# Minibinder substitutions against a DUF982 domain-containing protein

The target was a DUF982 domain-containing protein from Phyllobacteriaceae.

Target sequence: MYAAQFALPVRLIMRTGEPVTEIYSAEEALDLLMAWPTQEGPIFNRALESCLAASAEPMLAEDARRYFVAFANASGLMARDVPLDSLYENGELKPLYR

Starting binder sequence: SEATEALIQQTKSLIRQNKKALKDIINYLKSGKIESEEERAFYQEQEEVTKERIKFFQNFLEELKAERAREEAAEGGGGEENQ

Computed backbone of the complex, before any changes:
């Protein structure tokens, strides 16, 4: 049996130009968090903890979803988004390639 | 709690970072430095996305503050004040 299902999937774009990735459950969110290259900070830790808790107690799924969405926003993963630091070079907004 | 306070502080920091980025994007769009329509469209989109992200974190911050208040009430440890 899979982990706790979200009422609505979380829709992410993992790389610009790629199809939307939909995350349907706390266990799928946990897989992403476990693979994330920067596994630190209060929002990451809360997302990890809550998704782990929801894997054991499915009624916690919507709480986990809330923290996972906060993580996604902080990481620039939401649709139409990019990581904030990717916009800059040497402290200035970088030109789009020309 | 300490965990909730850390979340509040990170969320405030993210709001500040995004507000700075928003200002930078708006200024860049006005600067006259953008030569291609593709670059202009990209930063116009990023302006809108950044506004949405700020709104999300402002709402998330309010939820965290409410959580902190509930935690403090559950501790029963607030000072009692009579007028």
């Amino acid at each position: 049996m899979y982990a706790a299902q979200f009422a609505l999937p979380v829709r992410l774009i993992m790389r610009t130009g790629e199809p939307v990735t939909e995350i349907y459950s706390a266990e799928e969110a946990l897989d992403l968090l476990m693979a994330w290259p920067t596994q630190e900070g209060p929002i990451f830790n809360r997302a990890l903890e809550s998704c782990l808790a929801a894997s054991a107690e499915p009624m916690l799924a919507e709480d986990a979803r809330r923290y996972f969405v906060a993580f996604a926003n902080a990481s620039g993963l939401m649709a139409r988004d990019v990581p904030l630091d990717s916009l800059y070079e040497n402290g200035e907004l970088k030109p789009l390639y020309r | 709690s300490e965990a909730t306070e850390a979340l509040i502080q990170q969320t405030k920091s993210l709001i500040r970072q995004n507000k700075k980025a928003l200002k930078d994007i708006i200024n860049y769009l006005k600067s006259g430095k953008i030569e291609s329509e593709e670059e202009r469209a990209f930063y116009q989109e990023q302006e809108e996305v950044t506004k949405e992200r700020i709104k999300f974190f402002q709402n998330f911050l309010e939820e965290l503050k409410a959580e902190r208040a509930r935690e403090e009430a559950a501790e029963g440890g607030g000072g009692e004040e009579n007028q």

All structures and binding effects described here were computed, not measured.

## The Arg80 patch and the target's C-terminal loop

Per the model, Ala6Gln+Glu45Ala+Val49Glu in the binder probably did not alter affinity, so the starting design remained the parent sequence. On helix 1, Gln6 lay against target Pro42 as alanine had. On helix 2, Ala45 gave up a salt bridge to target Arg80, while Glu49 touched that arginine but brought its negative charge close to target Asp81. The bridge appeared dispensable, unless the other changes offset its loss.

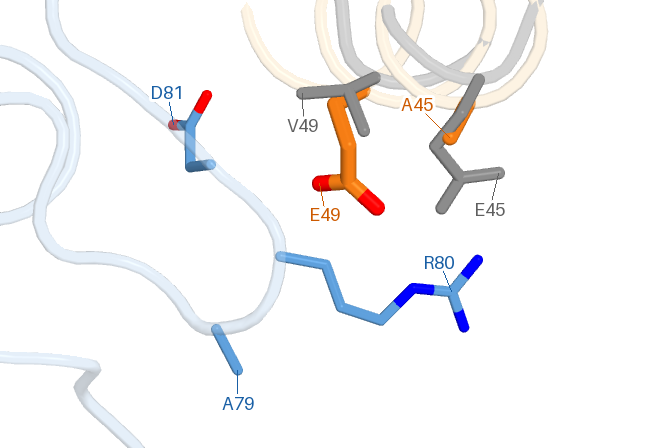
Val49Glu and Glu45Ala near target Ala79, Arg80 and Asp81, with old side chains in gray, new ones in orange and target residues in blue. Here and below, any dashes link polar atoms that lie close in one sampled model; the text counts only contacts that most of the models share.

Tyr28Lys, on helix 1, had a neutral influence on predicted binding and was not kept. Both side chains rested against target Leu93, suggesting that the hydrocarbon stem of lysine could stand in for the aromatic ring.

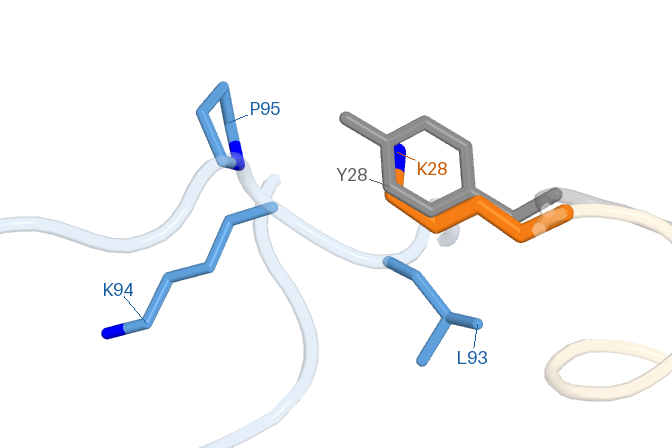
Tyr28Lys beside target Leu93, Lys94 and Pro95.

Predicted binding after Asn18Trp+Glu45Asp+Gln46Ile was far weaker, and the design was dropped. In the parent sequence, Asn18 on helix 1 grazed target Leu84, Glu45 paired with target Arg80, and Gln46 on helix 2 lay at the edge of target Arg80, Val82 and Leu87. The variant could not be placed reliably on the target. A bulky tryptophan or the loss of a polar glutamine could have been responsible, but no substitution was isolated.

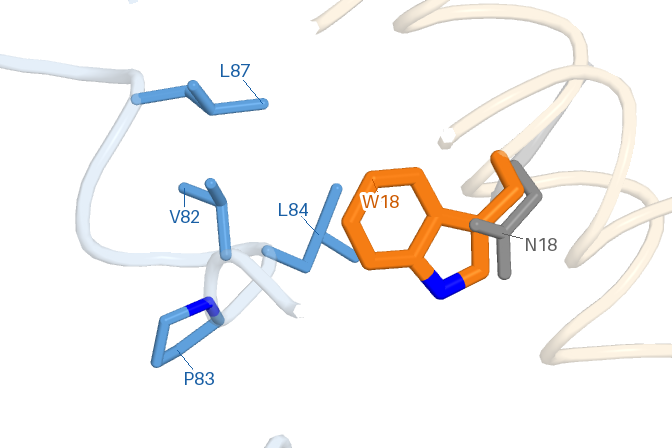
Asn18Trp near target Val82, Pro83, Leu84 and Leu87.

Following Glu39Ala, the target was predicted to be bound about as well as by the parent sequence, which stayed in place. On helix 2, Glu39 had touched target Pro95 and Leu96 and hydrogen-bonded to the Leu96 backbone. Alanine kept only the Leu96 contact, and binder Phe42 shifted from target Leu96 to Tyr97. The hydrogen bond seemed to contribute little.

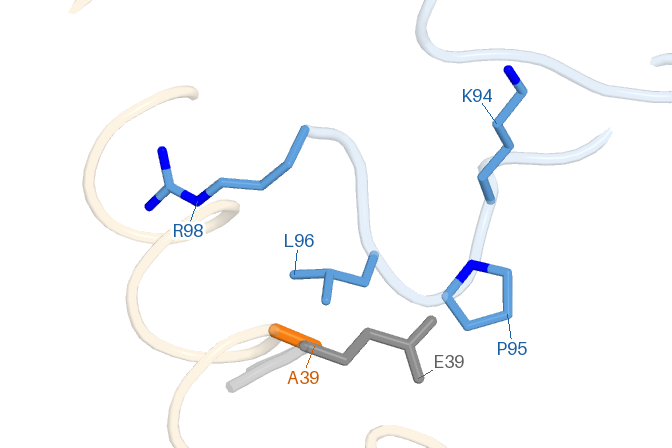
Glu39Ala beside target Lys94, Pro95, Leu96 and Arg98.

## The target's helices and the Tyr88 edge

Given Ala3Arg+Asp24Glu+Phe57Arg, the model expected greatly diminished binding, and the design was discarded. On helix 1, Ala3 had been just within reach of target Arg46, and Asp24 had hydrogen-bonded to target Tyr88. On helix 2, Phe57 had covered target Asn73 and Ala74. No dependable complex emerged for the variant. Repulsion near target Arg46, an overlong acid at 24 and a charge replacing the ring at 57 were all possible causes.

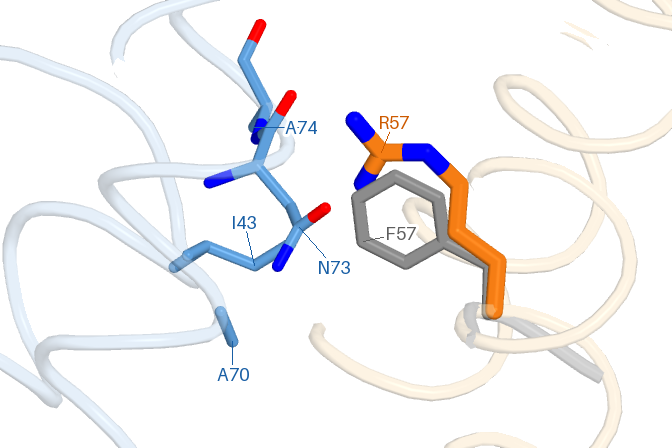
Phe57Arg, with the variant laid onto the earlier design's pose, near target Ile43, Ala70, Asn73 and Ala74.

Ala6His+Ala21Gly+Glu39Asp probably left affinity unchanged, according to the model, and was not adopted. His6 still met target Pro42, while Gly21 on helix 1 only brushed target Leu84 and Tyr88, where alanine had sat against Leu84. Asp39 touched target Leu96 without the backbone hydrogen bond, and binder Tyr43 lost its contact with target Leu93. These positions appeared fairly tolerant.

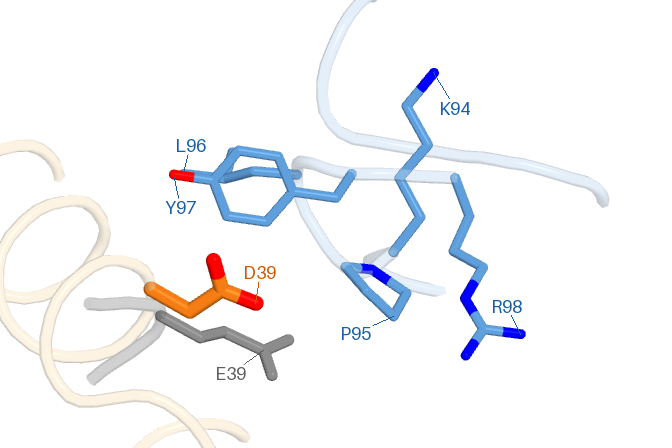
Glu39Asp beside target Lys94, Pro95, Leu96, Tyr97 and Arg98.

## Around target Leu96 and Tyr97

Phe42Ala, on helix 2, favored binding in the prediction, and this design became the parent sequence. Phenylalanine had lain against target Leu87 and Leu96, whereas alanine met Leu96 and Arg98. Binder Tyr43 now reached target Leu96, Glu39 traded target Leu96 for Tyr97, and Gln46 gained a hydrogen bond to target Asp81, although Ala21 lost target Leu84. Removing the ring may have let the target's C-terminal loop settle more snugly along the helix.

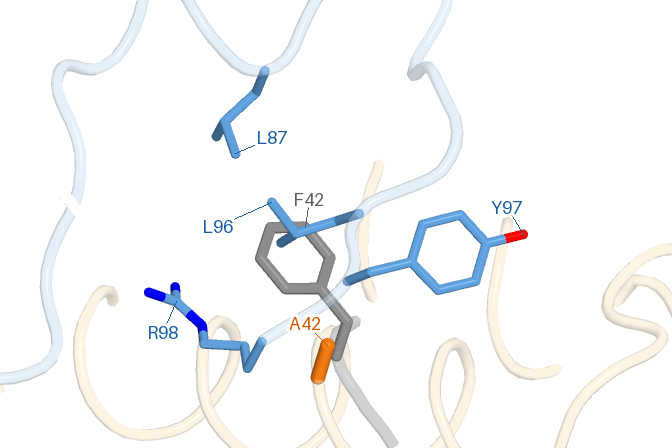
Phe42Ala among target Leu87, Leu96, Tyr97 and Arg98.

Binding after Glu39Val was computed to be stronger, and the substitution was carried forward alongside Ala42. Valine touched target Pro95 and Tyr97, just as glutamate did in the parent sequence, and binder Glu45 gained contact with target Arg98. A compact nonpolar group plausibly suited those two rings better than a carboxylate. Alanine and aspartate had brought no gain here, but they were tried with Phe42 still present and did not reach Tyr97.

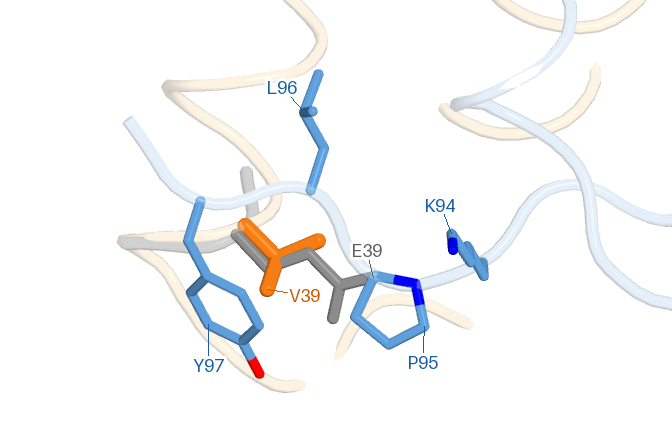
Glu39Val beside target Lys94, Pro95, Leu96 and Tyr97.

Following Asp24Phe, the target was expected to be bound far worse than by the parent sequence, which was retained. Aspartate had hydrogen-bonded to target Tyr88 and touched Leu93, but phenylalanine made no lasting contact. Further away, binder Glu38 and Val39 lost target Tyr97, and Val39 also lost Pro95. The short polar side chain may have helped hold the whole loop in position.

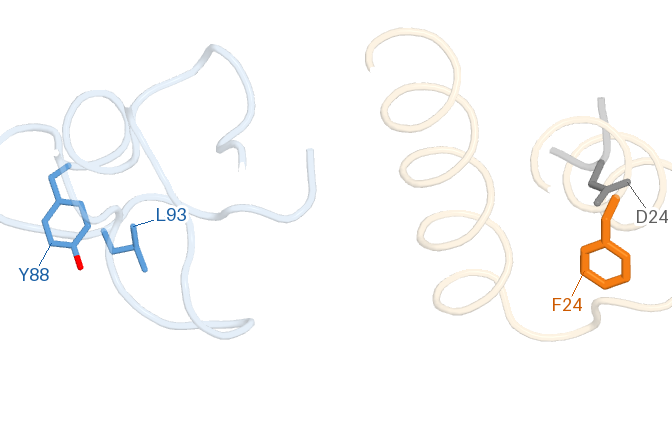
Asp24Phe near target Tyr88 and Leu93.

## The helical face and its charged flank

Given Phe57His, the model expected diminished binding, so phenylalanine stayed. Histidine kept the contacts with target Asn73 and Ala74, and Leu14 on binder helix 1 also came to touch Ala74. No lost contact explained the decline, although a smaller, more polar ring may have covered this surface less well.

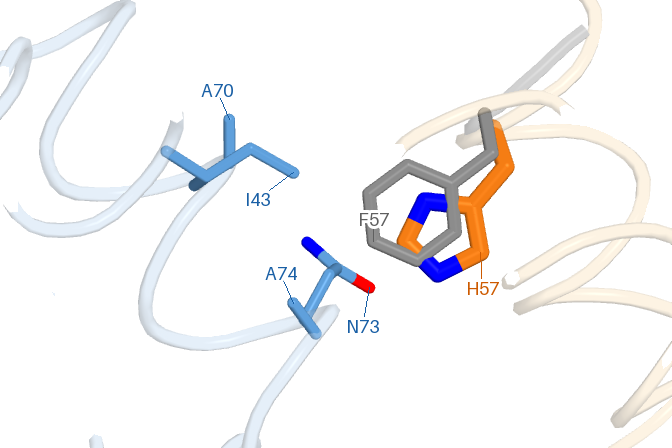
Phe57His near target Ile43, Ala70, Asn73 and Ala74.

Per the model, Ala6Glu+Glu45Asp+Glu52Lys probably lowered affinity, and it was set aside. Glu6 remained against target Pro42. Glu45 had formed salt bridges with target Arg80 and Arg98, but the shorter aspartate reached only Arg80. On helix 2, Lys52 lost the bridge that glutamate had made to Arg80 and found no other partner. Poorer charge pairing was a reasonable explanation, though the substitutions could not be separated.

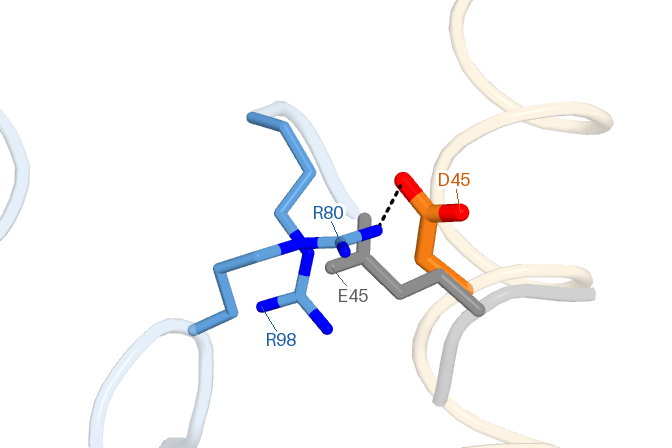
Glu45Asp near target Arg80 and Arg98.

Leu7Val+Gln10Glu+Arg53Thr favored predicted binding, and all three entered the parent sequence. On helix 1, Val7 kept target Pro42 and Arg46 but no longer reached Ile43. Glu10 preserved glutamine's contacts with target Pro42 and Ile43, including a hydrogen bond to the Ile43 backbone. On helix 2, Thr53 gave up arginine's salt bridge to target Asp81 and its hydrogen bond to the Val82 backbone.

Elsewhere, binder Thr4 gained a hydrogen bond to target Arg46, Leu14 met target Ala74, and Asp24 settled against target Tyr88. The binder may have seated better overall, but the gain could not be assigned to one substitution.

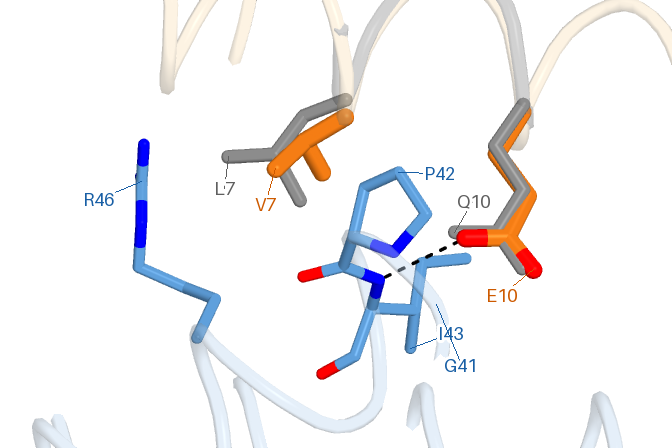
Gln10Glu and Leu7Val beside target Gly41, Pro42, Ile43 and Arg46.

## Target Leu93 and the neighboring loop

Predicted binding after Tyr28Ala was weaker, so tyrosine was kept. Alanine scarcely reached target Leu93, and binder Asp24 no longer lay against target Tyr88 or Leu93. Together with the neutral lysine result, this suggested that position 28 needed enough length to cover Leu93, but not necessarily a ring.

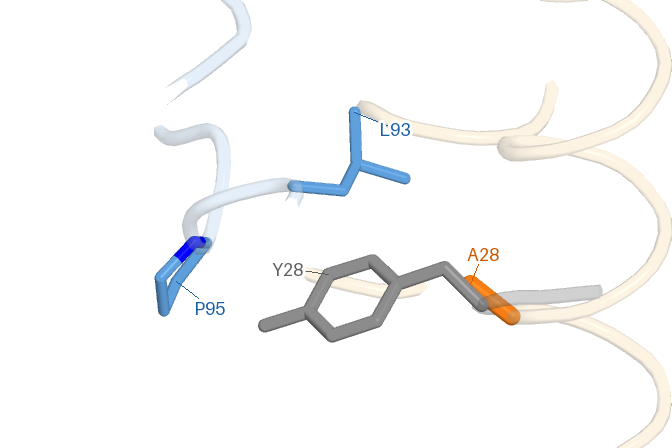
Tyr28Ala near target Leu93 and Pro95.

Following Gln17Glu+Tyr43Phe+Phe56Leu, the model had the target bound far worse than by the parent sequence, and the design was abandoned. Position 17 on helix 1 only skimmed target Leu84 in either form. On helix 2, Phe43 kept target Leu93 and Leu96 and added Pro95, but lacked the hydroxyl that had bonded to the target's Lys94 backbone. Leu56 retained target Asn73 while losing Val69 and Ala70. Binder Gln46 also moved from target Leu87 to Val82. The missing hydrogen bond, the reduced nonpolar coverage or both could have accounted for the drop.

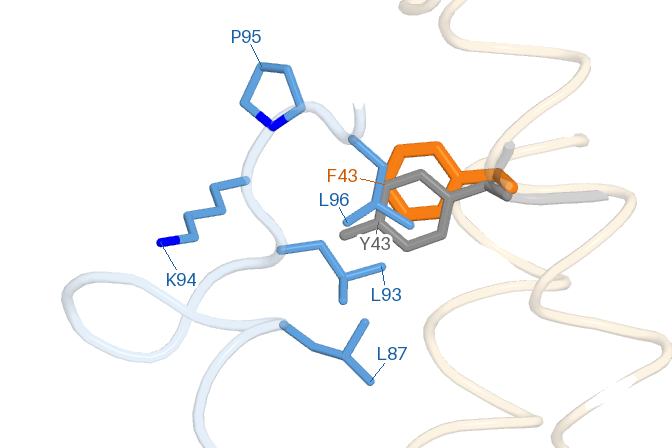
Tyr43Phe among target Leu87, Leu93, Lys94, Pro95 and Leu96.

Given Ala42His, the model expected diminished binding, and alanine remained. Histidine touched target Leu96 but not Arg98. Contacts also vanished between binder Glu38 and target Tyr97, binder Val39 and target Pro95, and binder Asp24 and target Tyr88. Since both phenylalanine and histidine fared worse than alanine, a ring here probably crowded the loop.

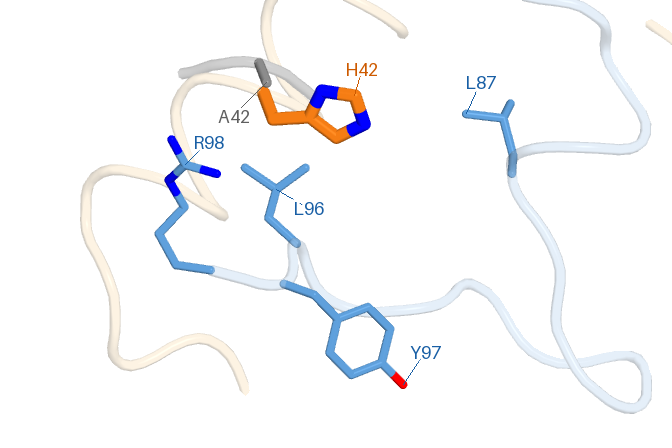
Ala42His among target Leu87, Leu96, Tyr97 and Arg98.

## The two ends of the interface: target Pro42 and Tyr97

Per the model, Ala6Ile+Glu52Ser+Glu63Ala probably lowered affinity sharply, and it was not carried forward. Ile6 still lay against target Pro42, but Ser52 and Ala63 on helix 2 lost their salt bridges to target Arg80 and Arg66, respectively. Binder Glu10 also lost its hydrogen bond to the target's Ile43 backbone, and Leu14 left target Ala74. Removing the acids was a plausible cause, though a contribution from isoleucine could not be excluded.

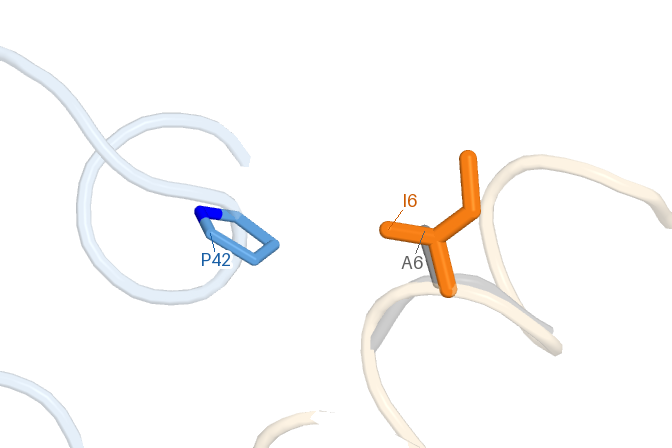
Ala6Ile beside target Pro42.

Val7Trp strongly disfavored binding in the prediction and was rejected. Valine had fitted against target Pro42 and Arg46, whereas the tryptophan variant had no trustworthy placement on the target. The large indole was probably too bulky for the space between the helices.

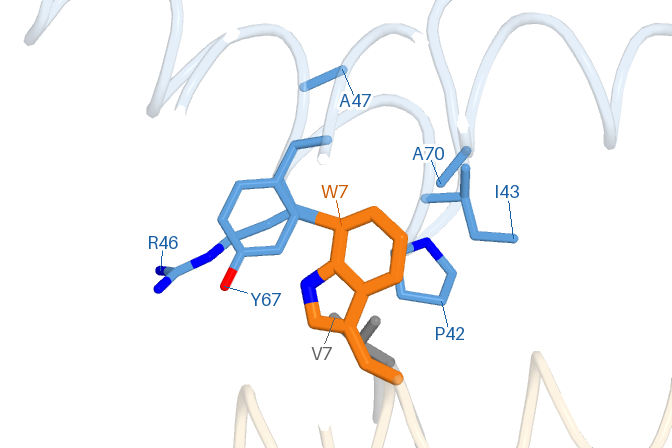
Val7Trp near target Pro42, Ile43, Arg46, Ala47, Tyr67 and Ala70.

Computed binding after Val7Leu, a return to the starting residue, was about the same, and valine stayed. Leucine regained target Ile43 and binder Glu63 lay more closely against target Arg66, while binder Thr4 lost its hydrogen bond to target Arg46. Either aliphatic residue seemed to fit. The earlier gain therefore more likely came from Gln10Glu, Arg53Thr or the pair.

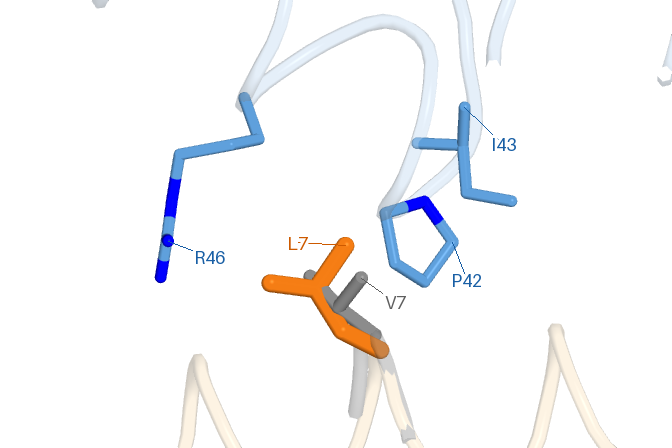
Val7Leu beside target Pro42, Ile43 and Arg46.

Following Glu38Tyr, on helix 2, the target was predicted to be bound worse than by the parent sequence, so glutamate was retained. Glutamate had rested against target Tyr97, while tyrosine instead hydrogen-bonded to the target's Arg98 backbone. Binder Val39 lost target Tyr97, Gln46 lost a hydrogen bond to target Arg98, and Asp24 lost its close fit to target Tyr88. The new bond apparently came at the cost of the loop's fit.

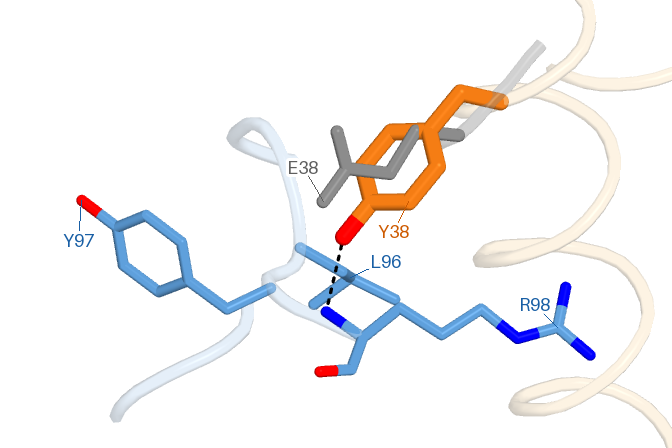
Glu38Tyr beside target Leu96, Tyr97 and Arg98.

## The whole interface

The best design carried Leu7Val+Gln10Glu+Glu39Val+Phe42Ala+Arg53Thr. It was predicted to bind far better than the starting design, with a confidently modelled interface.

Final binder sequence: SEATEAVIQETKSLIRQNKKALKDIINYLKSGKIESEEVRAAYQEQEEVTKETIKFFQNFLEELKAERAREEAAEGGGGEENQ

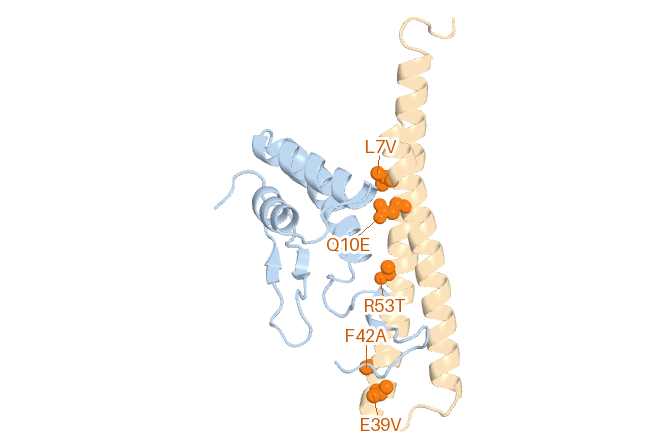
The final complex, with the target in pale blue, the binder in pale orange and side chains that differ from the start as orange spheres.

Along the target's C-terminal loop, the predictions favored a small residue at binder position 42 and a compact nonpolar one at 39, facing target Pro95 to Arg98. They also favored keeping Glu38 against target Tyr97, Asp24 bonded to target Tyr88, and a long side chain at 28 over target Leu93. Binder Tyr43 and Gln46 added hydrogen bonds here, although neither was changed alone.

On the target's helices, the predictions favored valine or leucine at binder position 7 and phenylalanine at 57. Binder Phe56 and Phe60 covered the surface around target Ala70, and Glu10 bonded to the target's Ile43 backbone. Acids at binder positions 52 and 63, opposite target Arg80 and Arg66, appeared worth keeping, on the evidence of combined substitutions only. The binder's salt bridges from positions 45 and 53 seemed more expendable.

The predictions argued against large rings at binder positions 7, 24, 38 and 42, histidine at 57, and trimming position 28 to alanine.